Scientist: The target is an IPExxxVDY family protein from a Chitinophagales bacterium, possibly just one domain of it: MKIPAVYNLSHLSKNIIGLPDSQFSGVLLGIATQVKEYQLCWHLNKILHFNLQRGEDVEIINKKKNKTSVFSFFRFEDDLDKKITYVVANKHHGEYLIPEVKQVDYLLLIRGELSLVQQENLVLQLKNIPIIQLVILLEYGRLRSRNNLTFE

The starting design is a 91-residue minibinder: DEDEYDYEISLKQLKELIEAQLKLLENHLKEPEENKDPDEDLIKQIKKLIKKFKKISKESDDAEELNKFLDEEKDNYENLFKIIDKIEEKN

Predicted structure:
């Protein structure tokens, strides 16, 4: 019996868990801004006391077009609060990581428990950053492209 | 049914984005008074884009129309900001 190496363990894990990631713990924000990702993350680190550091770009492969799109990716793991914060570009040369929200330039994702007060304070802090033009709260579970945000 | 998620960016939020982008353009127009050698072509492009943003902000209450406008003007405003950012790098 042959077991394809690429997919058998991953497939078994999905079946054993039996759950899509339909219960999301955290917050997902869309950010509109004219500045580049390094400048955005610098402001977030300074003002919100994050330590966002650049990771490997998120790659999306479109096999029909033989095309790979890459999206800048930043990560901050806060072990004390048991949270992981991500910033990822939503656009690369006319392609989108989350096409449902094309006016969003960057996605800010925090995985972990946040109270409603913490979420509201985060949004208010972001809105007070002069280079940020729009902050929107996105409902993770309603994004058809949400699997692009798993960041494993 | 598959396009229902396109409603997560509300008409109000699109108007907020347009007003934020308009305000940024207007602020940069005021800055040329400090520059003794203003780039007249840049000033003309900023004024042209301000007119477009003011028009759509006043005349449209349609989210699809606002999304289309923002998509169509994205390259123009991004290019303008690249030029503006180069001028302001000394500040």
């Amino acid at each position: 019996m042959k077991i394809p190496a690429v997919y058998n363990l991953s497939h078994l894990s999905k079946n054993i868990i039996g759950l899509p990631d339909s219960q999301f713990s955290g917050v997902l924000l869309g950010i509109a801004t004219q500045v580049k990702e390094y400048q955005l993350c610098w402001h977030l680190n300074k003002i919100l006391h994050f330590n966002l550091q650049r990771g490997e770009d998120v790659e999306i492969i479109n096999k029909k077009k033989n095309k790979t799109s890459v999206f800048s990716f930043f990560r901050f793991e806060d072990d004390l609060d048991k949270k992981i914060t991500y910033v990822v570009a939503n656009k690369h040369h006319g392609e989108y990581l989350i096409p449902e929200v094309k006016q969003v330039d960057y996605l800010l994702l925090i995985r972990g428990e946040l109270s409603l007060v913490q979420q509201e304070n985060l949004v208010l802090q972001l809105k007070n950053i002069p280079i940020i033009q729009l902050v929107i709260l996105l409902e993770y579970g309603r994004l058809r492209s949400r699997n692009n945000l798993t960041f494993e | 049914d598959e396009d229902e998620y396109d409603y997560e960016i509300s008409l109000k939020q699109l108007k907020e984005l347009i007003e934020a982008q308009l305000k940024l353009l207007e602020n940069h127009l005021k800055e040329p008074e400090e520059n003794k050698d203003p780039d007249e072509d840049l000033i003309k492009q900023i004024k042209k884009l301000i007119k477009k943003f003011k028009k759509i902000s006043k005349e449209s209450d349609d989210a699809e129309e606002l999304n289309k406008f923002l998509d169509e003007e994205k390259d123009n405003y991004e290019n303008l900001f690249k030029i503006i950012d180069k001028i302001e790098e000394k500040n």

How does it sit?

Colleague: Its first helix lies against target Gln103, Gln133, Leu134 and Ile136. Its third helix meets target Gln34, Lys91, Gln103 and Asp105, while its N-terminal loop reaches target Val101 and Arg142. All structures and binding changes here are computed predictions, not observations.

Scientist: Does lysine in place of the binder's Gln21 damage the interface?

Colleague: No, it is predicted to benefit binding. On the first helix, glutamine grazes target Gln133, while lysine also brushes target Gln34. Its longer reach may suit these polar amides, though the contacts are light. This variant becomes the parent, the best design so far, on which further substitutions are made.

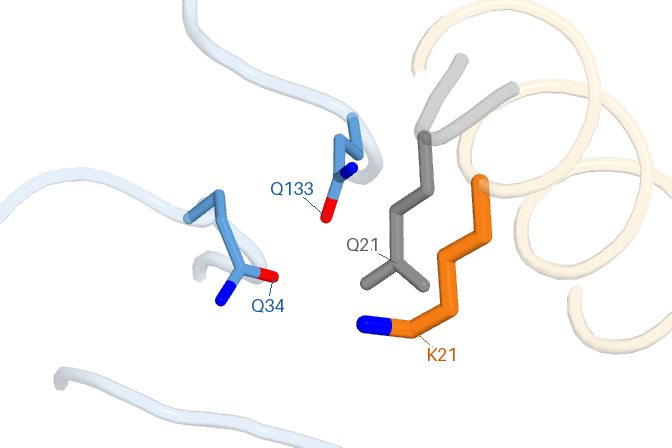
Lysine in place of Gln21 near target Gln34 and Gln133, with the old side chain gray, the new one orange and target residues blue. Dashes in these pictures mark polar contacts in a single prediction; the text follows the consensus of the predictions, so the two can differ.

Scientist: If we introduce valine for Glu4, tyrosine for Glu16, threonine for Lys21 and serine for Leu24, should we expect improvement?

Colleague: No, expect a steep decline, with no reliable pose. In the parent, Glu16 rests on target Leu134, Leu24 on target Gln34, and Lys21 skims target Gln34 and Gln133; Glu4 has no lasting contact. Disturbing so much of the first helix may be responsible, but no substitution can be singled out.

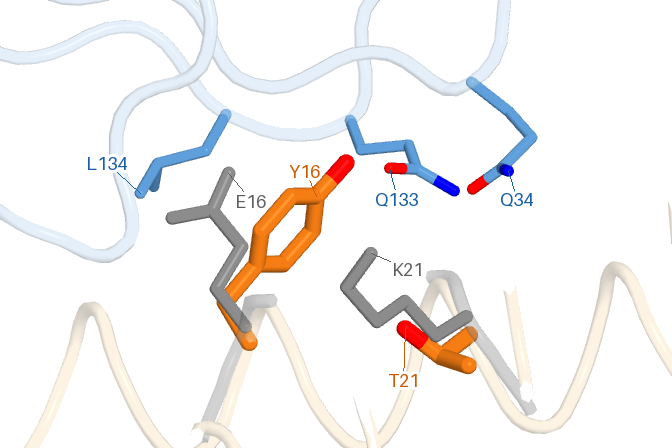
Tyrosine for Glu16 and threonine for Lys21, overlaid on the parent's pose, with target Gln34, Gln133 and Leu134.

Scientist: Any binding benefit from asparagine in place of Asp6 with isoleucine in place of Leu70?

Colleague: None, the pair is a large predicted liability. Asn6 gains a loop contact with target Arg144, but third-helix position 70 loses its packing against target Gln103. Isoleucine branches closer to the backbone and may fit poorly, though it isn't tested alone.

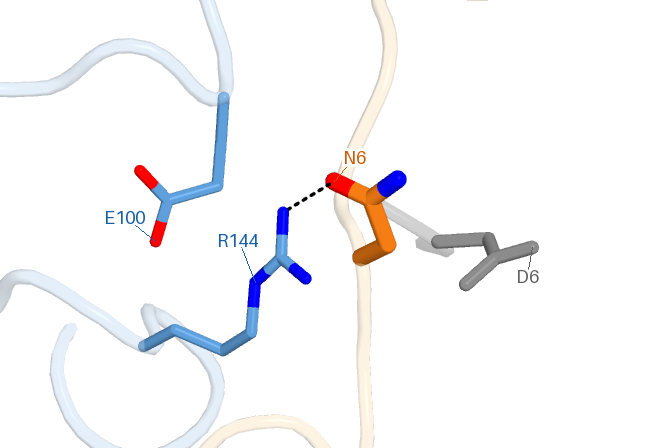
Asparagine for Asp6 near target Glu100 and Arg144, with the parent overlaid on the new pose.

Scientist: Does histidine in place of Leu17 reduce affinity?

Colleague: Yes, predicted affinity falls sharply, and the binder has no dependable placement. Leu17, on the first helix, packs against target Leu134. A rigid, polar ring is probably a poor replacement in that hydrophobic contact.

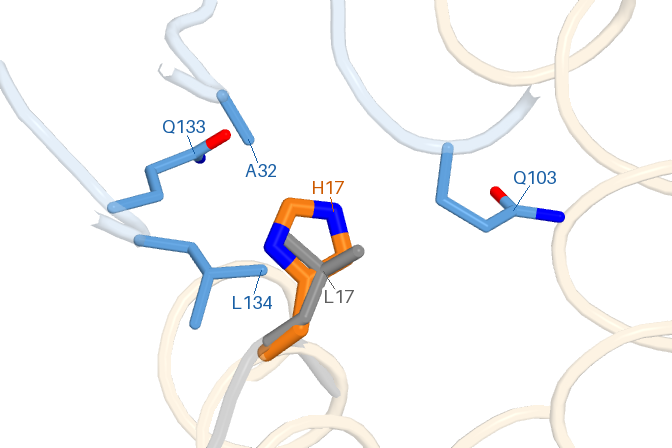
Histidine for Leu17, overlaid on the parent's pose, with target Ala32, Gln103, Gln133 and Leu134.

Scientist: Can you tell me whether arginine in place of Leu24 harms the interface?

Colleague: Yes, modelled binding suffers badly. Both side chains lie against target Gln34. Elsewhere, binder Tyr7 leaves target Arg142 and binder Glu4 meets target Arg144. These contacts don't clearly explain the drop, but a long, charged side chain may fit worse than compact leucine.

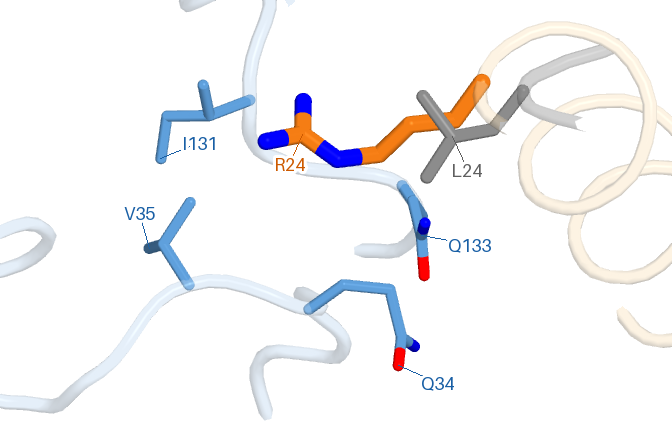
Arginine for Leu24 with target Gln34, Val35, Ile131 and Gln133.

Scientist: With glutamate in place of Ala20, should the binder improve?

Colleague: No, expect no meaningful change. Both residues pack against target Gln133, so this first-helix position seems to have room for a larger, charged side chain without rewarding it. The parent keeps alanine.

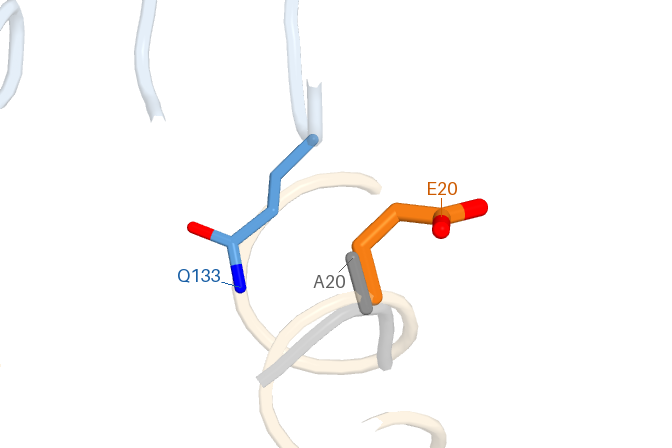
Glutamate for Ala20 beside target Gln133.

Scientist: Any gain from leucine in place of Asp71?

Colleague: Yes, a predicted benefit, and it is carried forward. On the third helix, aspartate hydrogen-bonds to target Gln103, whereas leucine packs against target Lys102 and Gln103. Those polar residues have nonpolar stems, and covering them may be worth more than the hydrogen bond.

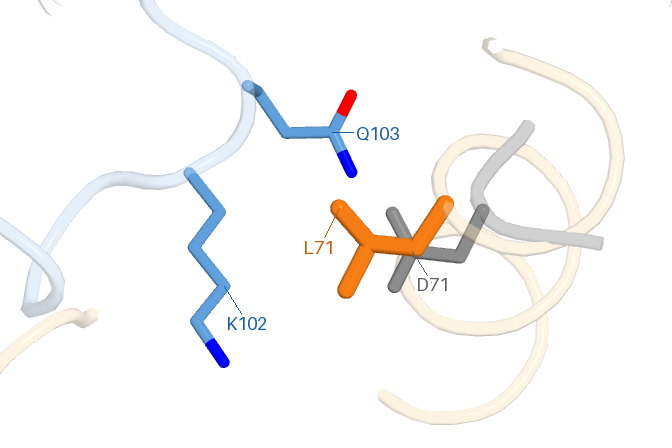
Leucine for Asp71 with target Lys102 and Gln103.

Scientist: Does phenylalanine in place of Tyr5 lower affinity?

Colleague: No, computed affinity stays about the same. Neither ring holds a steady target contact, so the hydroxyl seems dispensable. Binder Tyr7 gains a backbone hydrogen bond to the backbone of target Glu100, without evident benefit. Tyr5 stays.

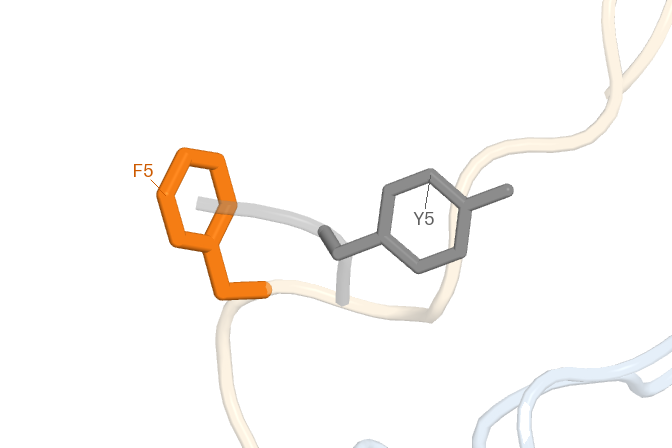
Phenylalanine for Tyr5, with the parent overlaid on the new pose and no target residue close enough to draw.

Scientist: Do asparagine in place of Ile9 and methionine in place of Leu71 damage the interface?

Colleague: Yes, predicted binding suffers severely, leaving no trustworthy pose. The parent's loop residue Ile9 sits against target Gln103 and Ile136, and Leu71 against target Lys102 and Gln103. Methionine stays hydrophobic while asparagine is polar, so I suspect position 9, but their effects aren't separated.

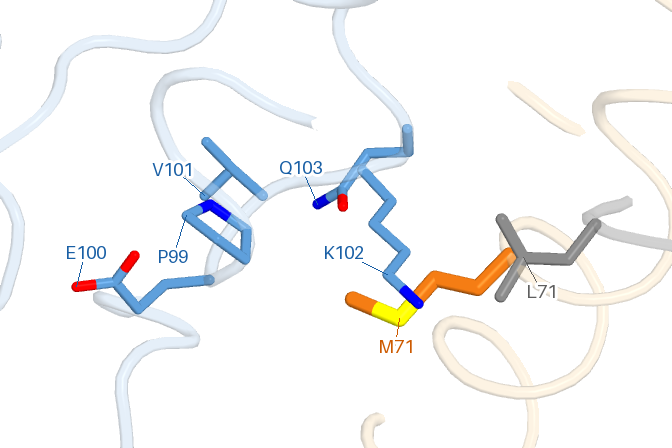
Methionine for Leu71 with target Pro99, Glu100, Val101, Lys102 and Gln103.

Scientist: If we combine asparagine in place of Asp6 with aspartate in place of Glu78, should we expect improvement?

Colleague: Yes, improvement is expected, and both enter the parent. Position 6 gives up a salt bridge with target Arg144. On the third helix, the shorter Asp78 gains a hydrogen bond to target Gln34 and a salt bridge with target Lys91, though like glutamate it sits near the negative target Asp105. Those gains may explain the result, but neither substitution is isolated. Asn6 being acceptable here also casts suspicion on Ile70 in the earlier pair.

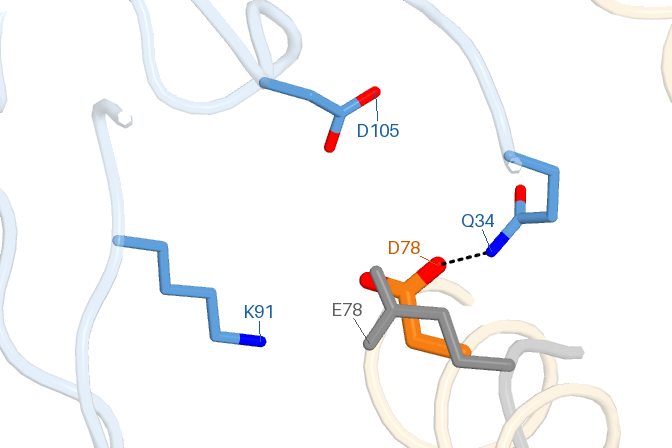
Aspartate for Glu78 with target Gln34, Lys91 and Asp105.

Scientist: Any benefit from aspartate in place of Glu2?

Colleague: No benefit and no harm is predicted. Both are acidic, and neither engages the target steadily from the tip of the loop. The parent is unchanged.

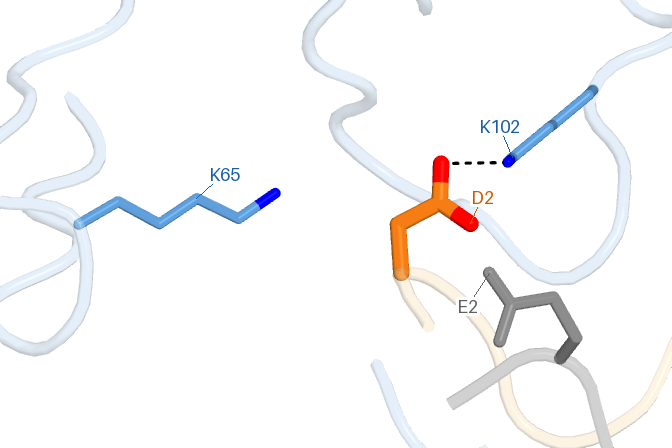
Aspartate for Glu2 near target Lys65 and Lys102, with the parent overlaid on the new pose.

Scientist: Does asparagine in place of Glu4 reduce affinity?

Colleague: No, it leaves predicted affinity much as it is. The salt bridge with target Arg144 disappears and nothing replaces it, suggesting that this loop pairing contributes little. Glu4 remains.

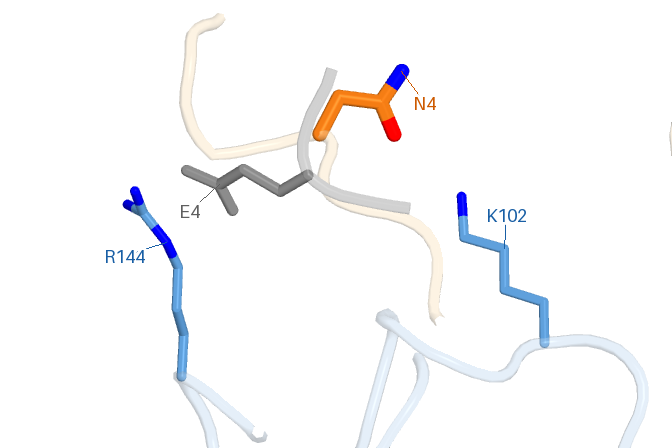
Asparagine for Glu4 near target Lys102 and Arg144.

Scientist: Is the interface damaged by methionine for Tyr5, isoleucine for Gln13, aspartate for Glu16 and isoleucine for Leu17?

Colleague: Yes, modelled binding suffers heavily, and no convincing pose emerges. In the parent, Gln13 and Leu17 lie against target Leu134, with Leu17 also on target Gln103. Tyr5 and Glu16 just skim target Glu100 and Gln133, respectively. The histidine result makes position 17 a suspect, and isoleucines may strain the helix, but blame can't be assigned.

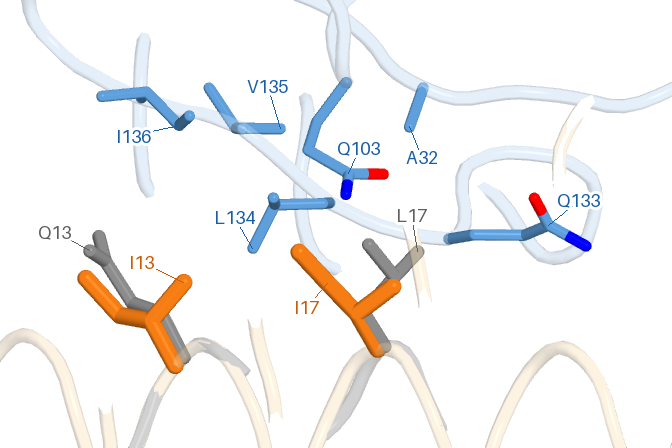
Isoleucines for Gln13 and Leu17, overlaid on the parent's pose, with target Ala32, Gln103, Gln133, Leu134, Val135 and Ile136.

Scientist: Should we expect improvement from aspartate for Glu2, glycine for Tyr7, isoleucine for Glu8 and aspartate for Gln13?

Colleague: Yes, improvement is expected, and this becomes the parent. Tyr7 lies against target Val101, Leu138, Glu139, Arg142 and Leu143 and hydrogen-bonds to the Glu139 backbone, whereas glycine only grazes Arg142. However, Ile8 and binder Ile9 now pack on target Val101, Asp2 meets target Pro99, and Asp13 extends its position's contact from target Leu134 to Ile136.

Binder Asp3 also gains a salt bridge with target Lys102, and binder Asn6 a hydrogen bond to the target Glu100 backbone, while binder Asn67 loses its hydrogen bonding to target Gln103. Flexible glycine may let the loop resettle. Asp2 alone was neutral earlier, and the others can't be credited individually.

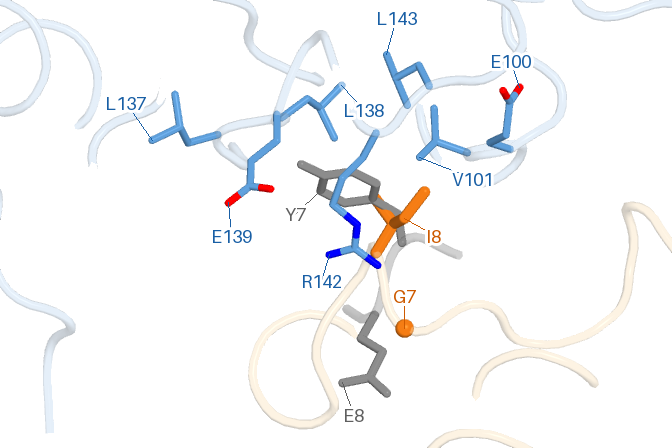
Glycine for Tyr7 and isoleucine for Glu8 with target Glu100, Val101, Leu137, Leu138, Glu139, Arg142 and Leu143.

Scientist: Any benefit from lysine in place of Gln45?

Colleague: Neither benefit nor harm is predicted. This second-helix position has no stable target contact either way. Binder Ile9 loses its contact with target Val101, at no apparent cost. Gln45 stays.

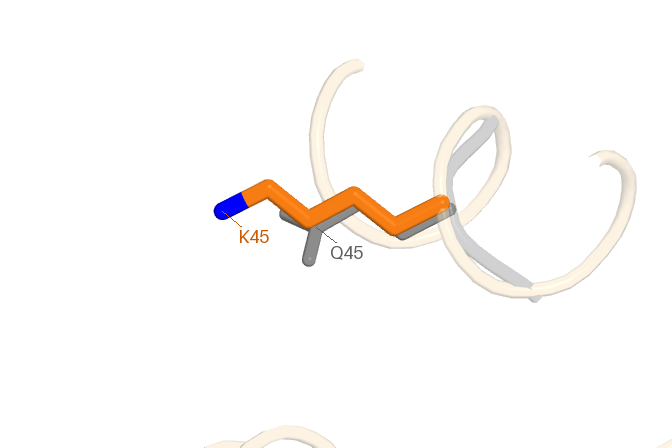
Lysine for Gln45, with no target residue close enough to draw.

Scientist: Does methionine in place of Leu49 reduce affinity?

Colleague: No, computed affinity is essentially unchanged. This swaps one hydrophobic side chain for another on the second helix, and neither engages the target. The parent keeps leucine.

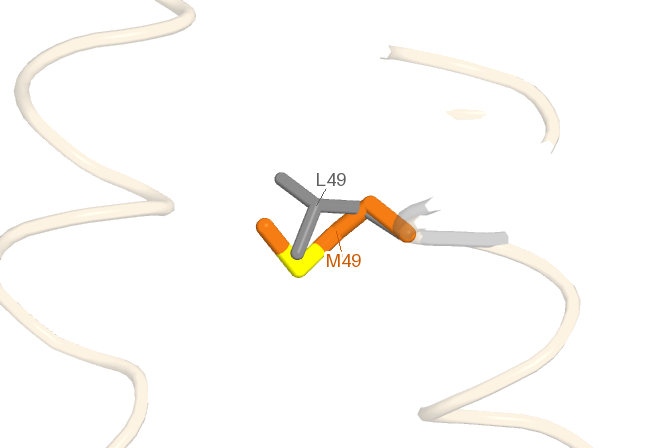
Methionine for Leu49, with no target residue close enough to draw.

Scientist: Which design is best overall?

Colleague: The one carrying Asp2, Asn6, Gly7, Ile8, Asp13, Lys21, Leu71 and Asp78, which has a confidently modelled interface and is predicted to bind far better than the start: DDDEYNGIISLKDLKELIEAKLKLLENHLKEPEENKDPDEDLIKQIKKLIKKFKKISKESDDAEELNKFLLEEKDNYDNLFKIIDKIEEKN

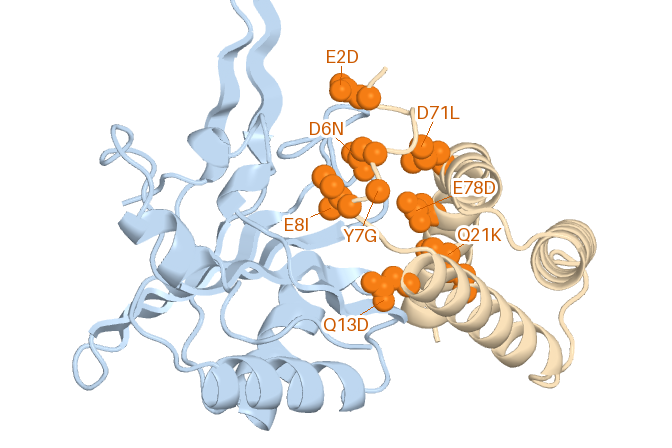
The final complex, with the target pale blue, the binder pale orange and side chains that differ from the start as orange spheres.

Scientist: So what does this target want from a binder?

Colleague: The predictions favor hydrophobic packing bordered by polar contacts. Binder Leu17 covers target Leu134 and Gln103, Leu24 meets target Gln34, and Leu71 covers target Lys102 and Gln103. Leu70 on target Gln103 and the isoleucines at 8 and 9 on target Val101 also look useful, though that evidence comes from combined substitutions.

Around them, the predictions favor lysine at 21, which in the final model hydrogen-bonds to target Gln34 and Gln133, and probably aspartate at 78 beside target Gln34. Binder Asp3, Lys74, Asp75 and Glu89 form salt bridges with target Lys102, Asp105, Lys91 and Lys36, respectively, though their worth is untested.

Avoid histidine at 17 and arginine at 24, and be wary of isoleucine at 17 or 70 and a polar residue at 9. The substitutions tried alone at 2, 4, 5, 20, 45 and 49 make little predicted difference.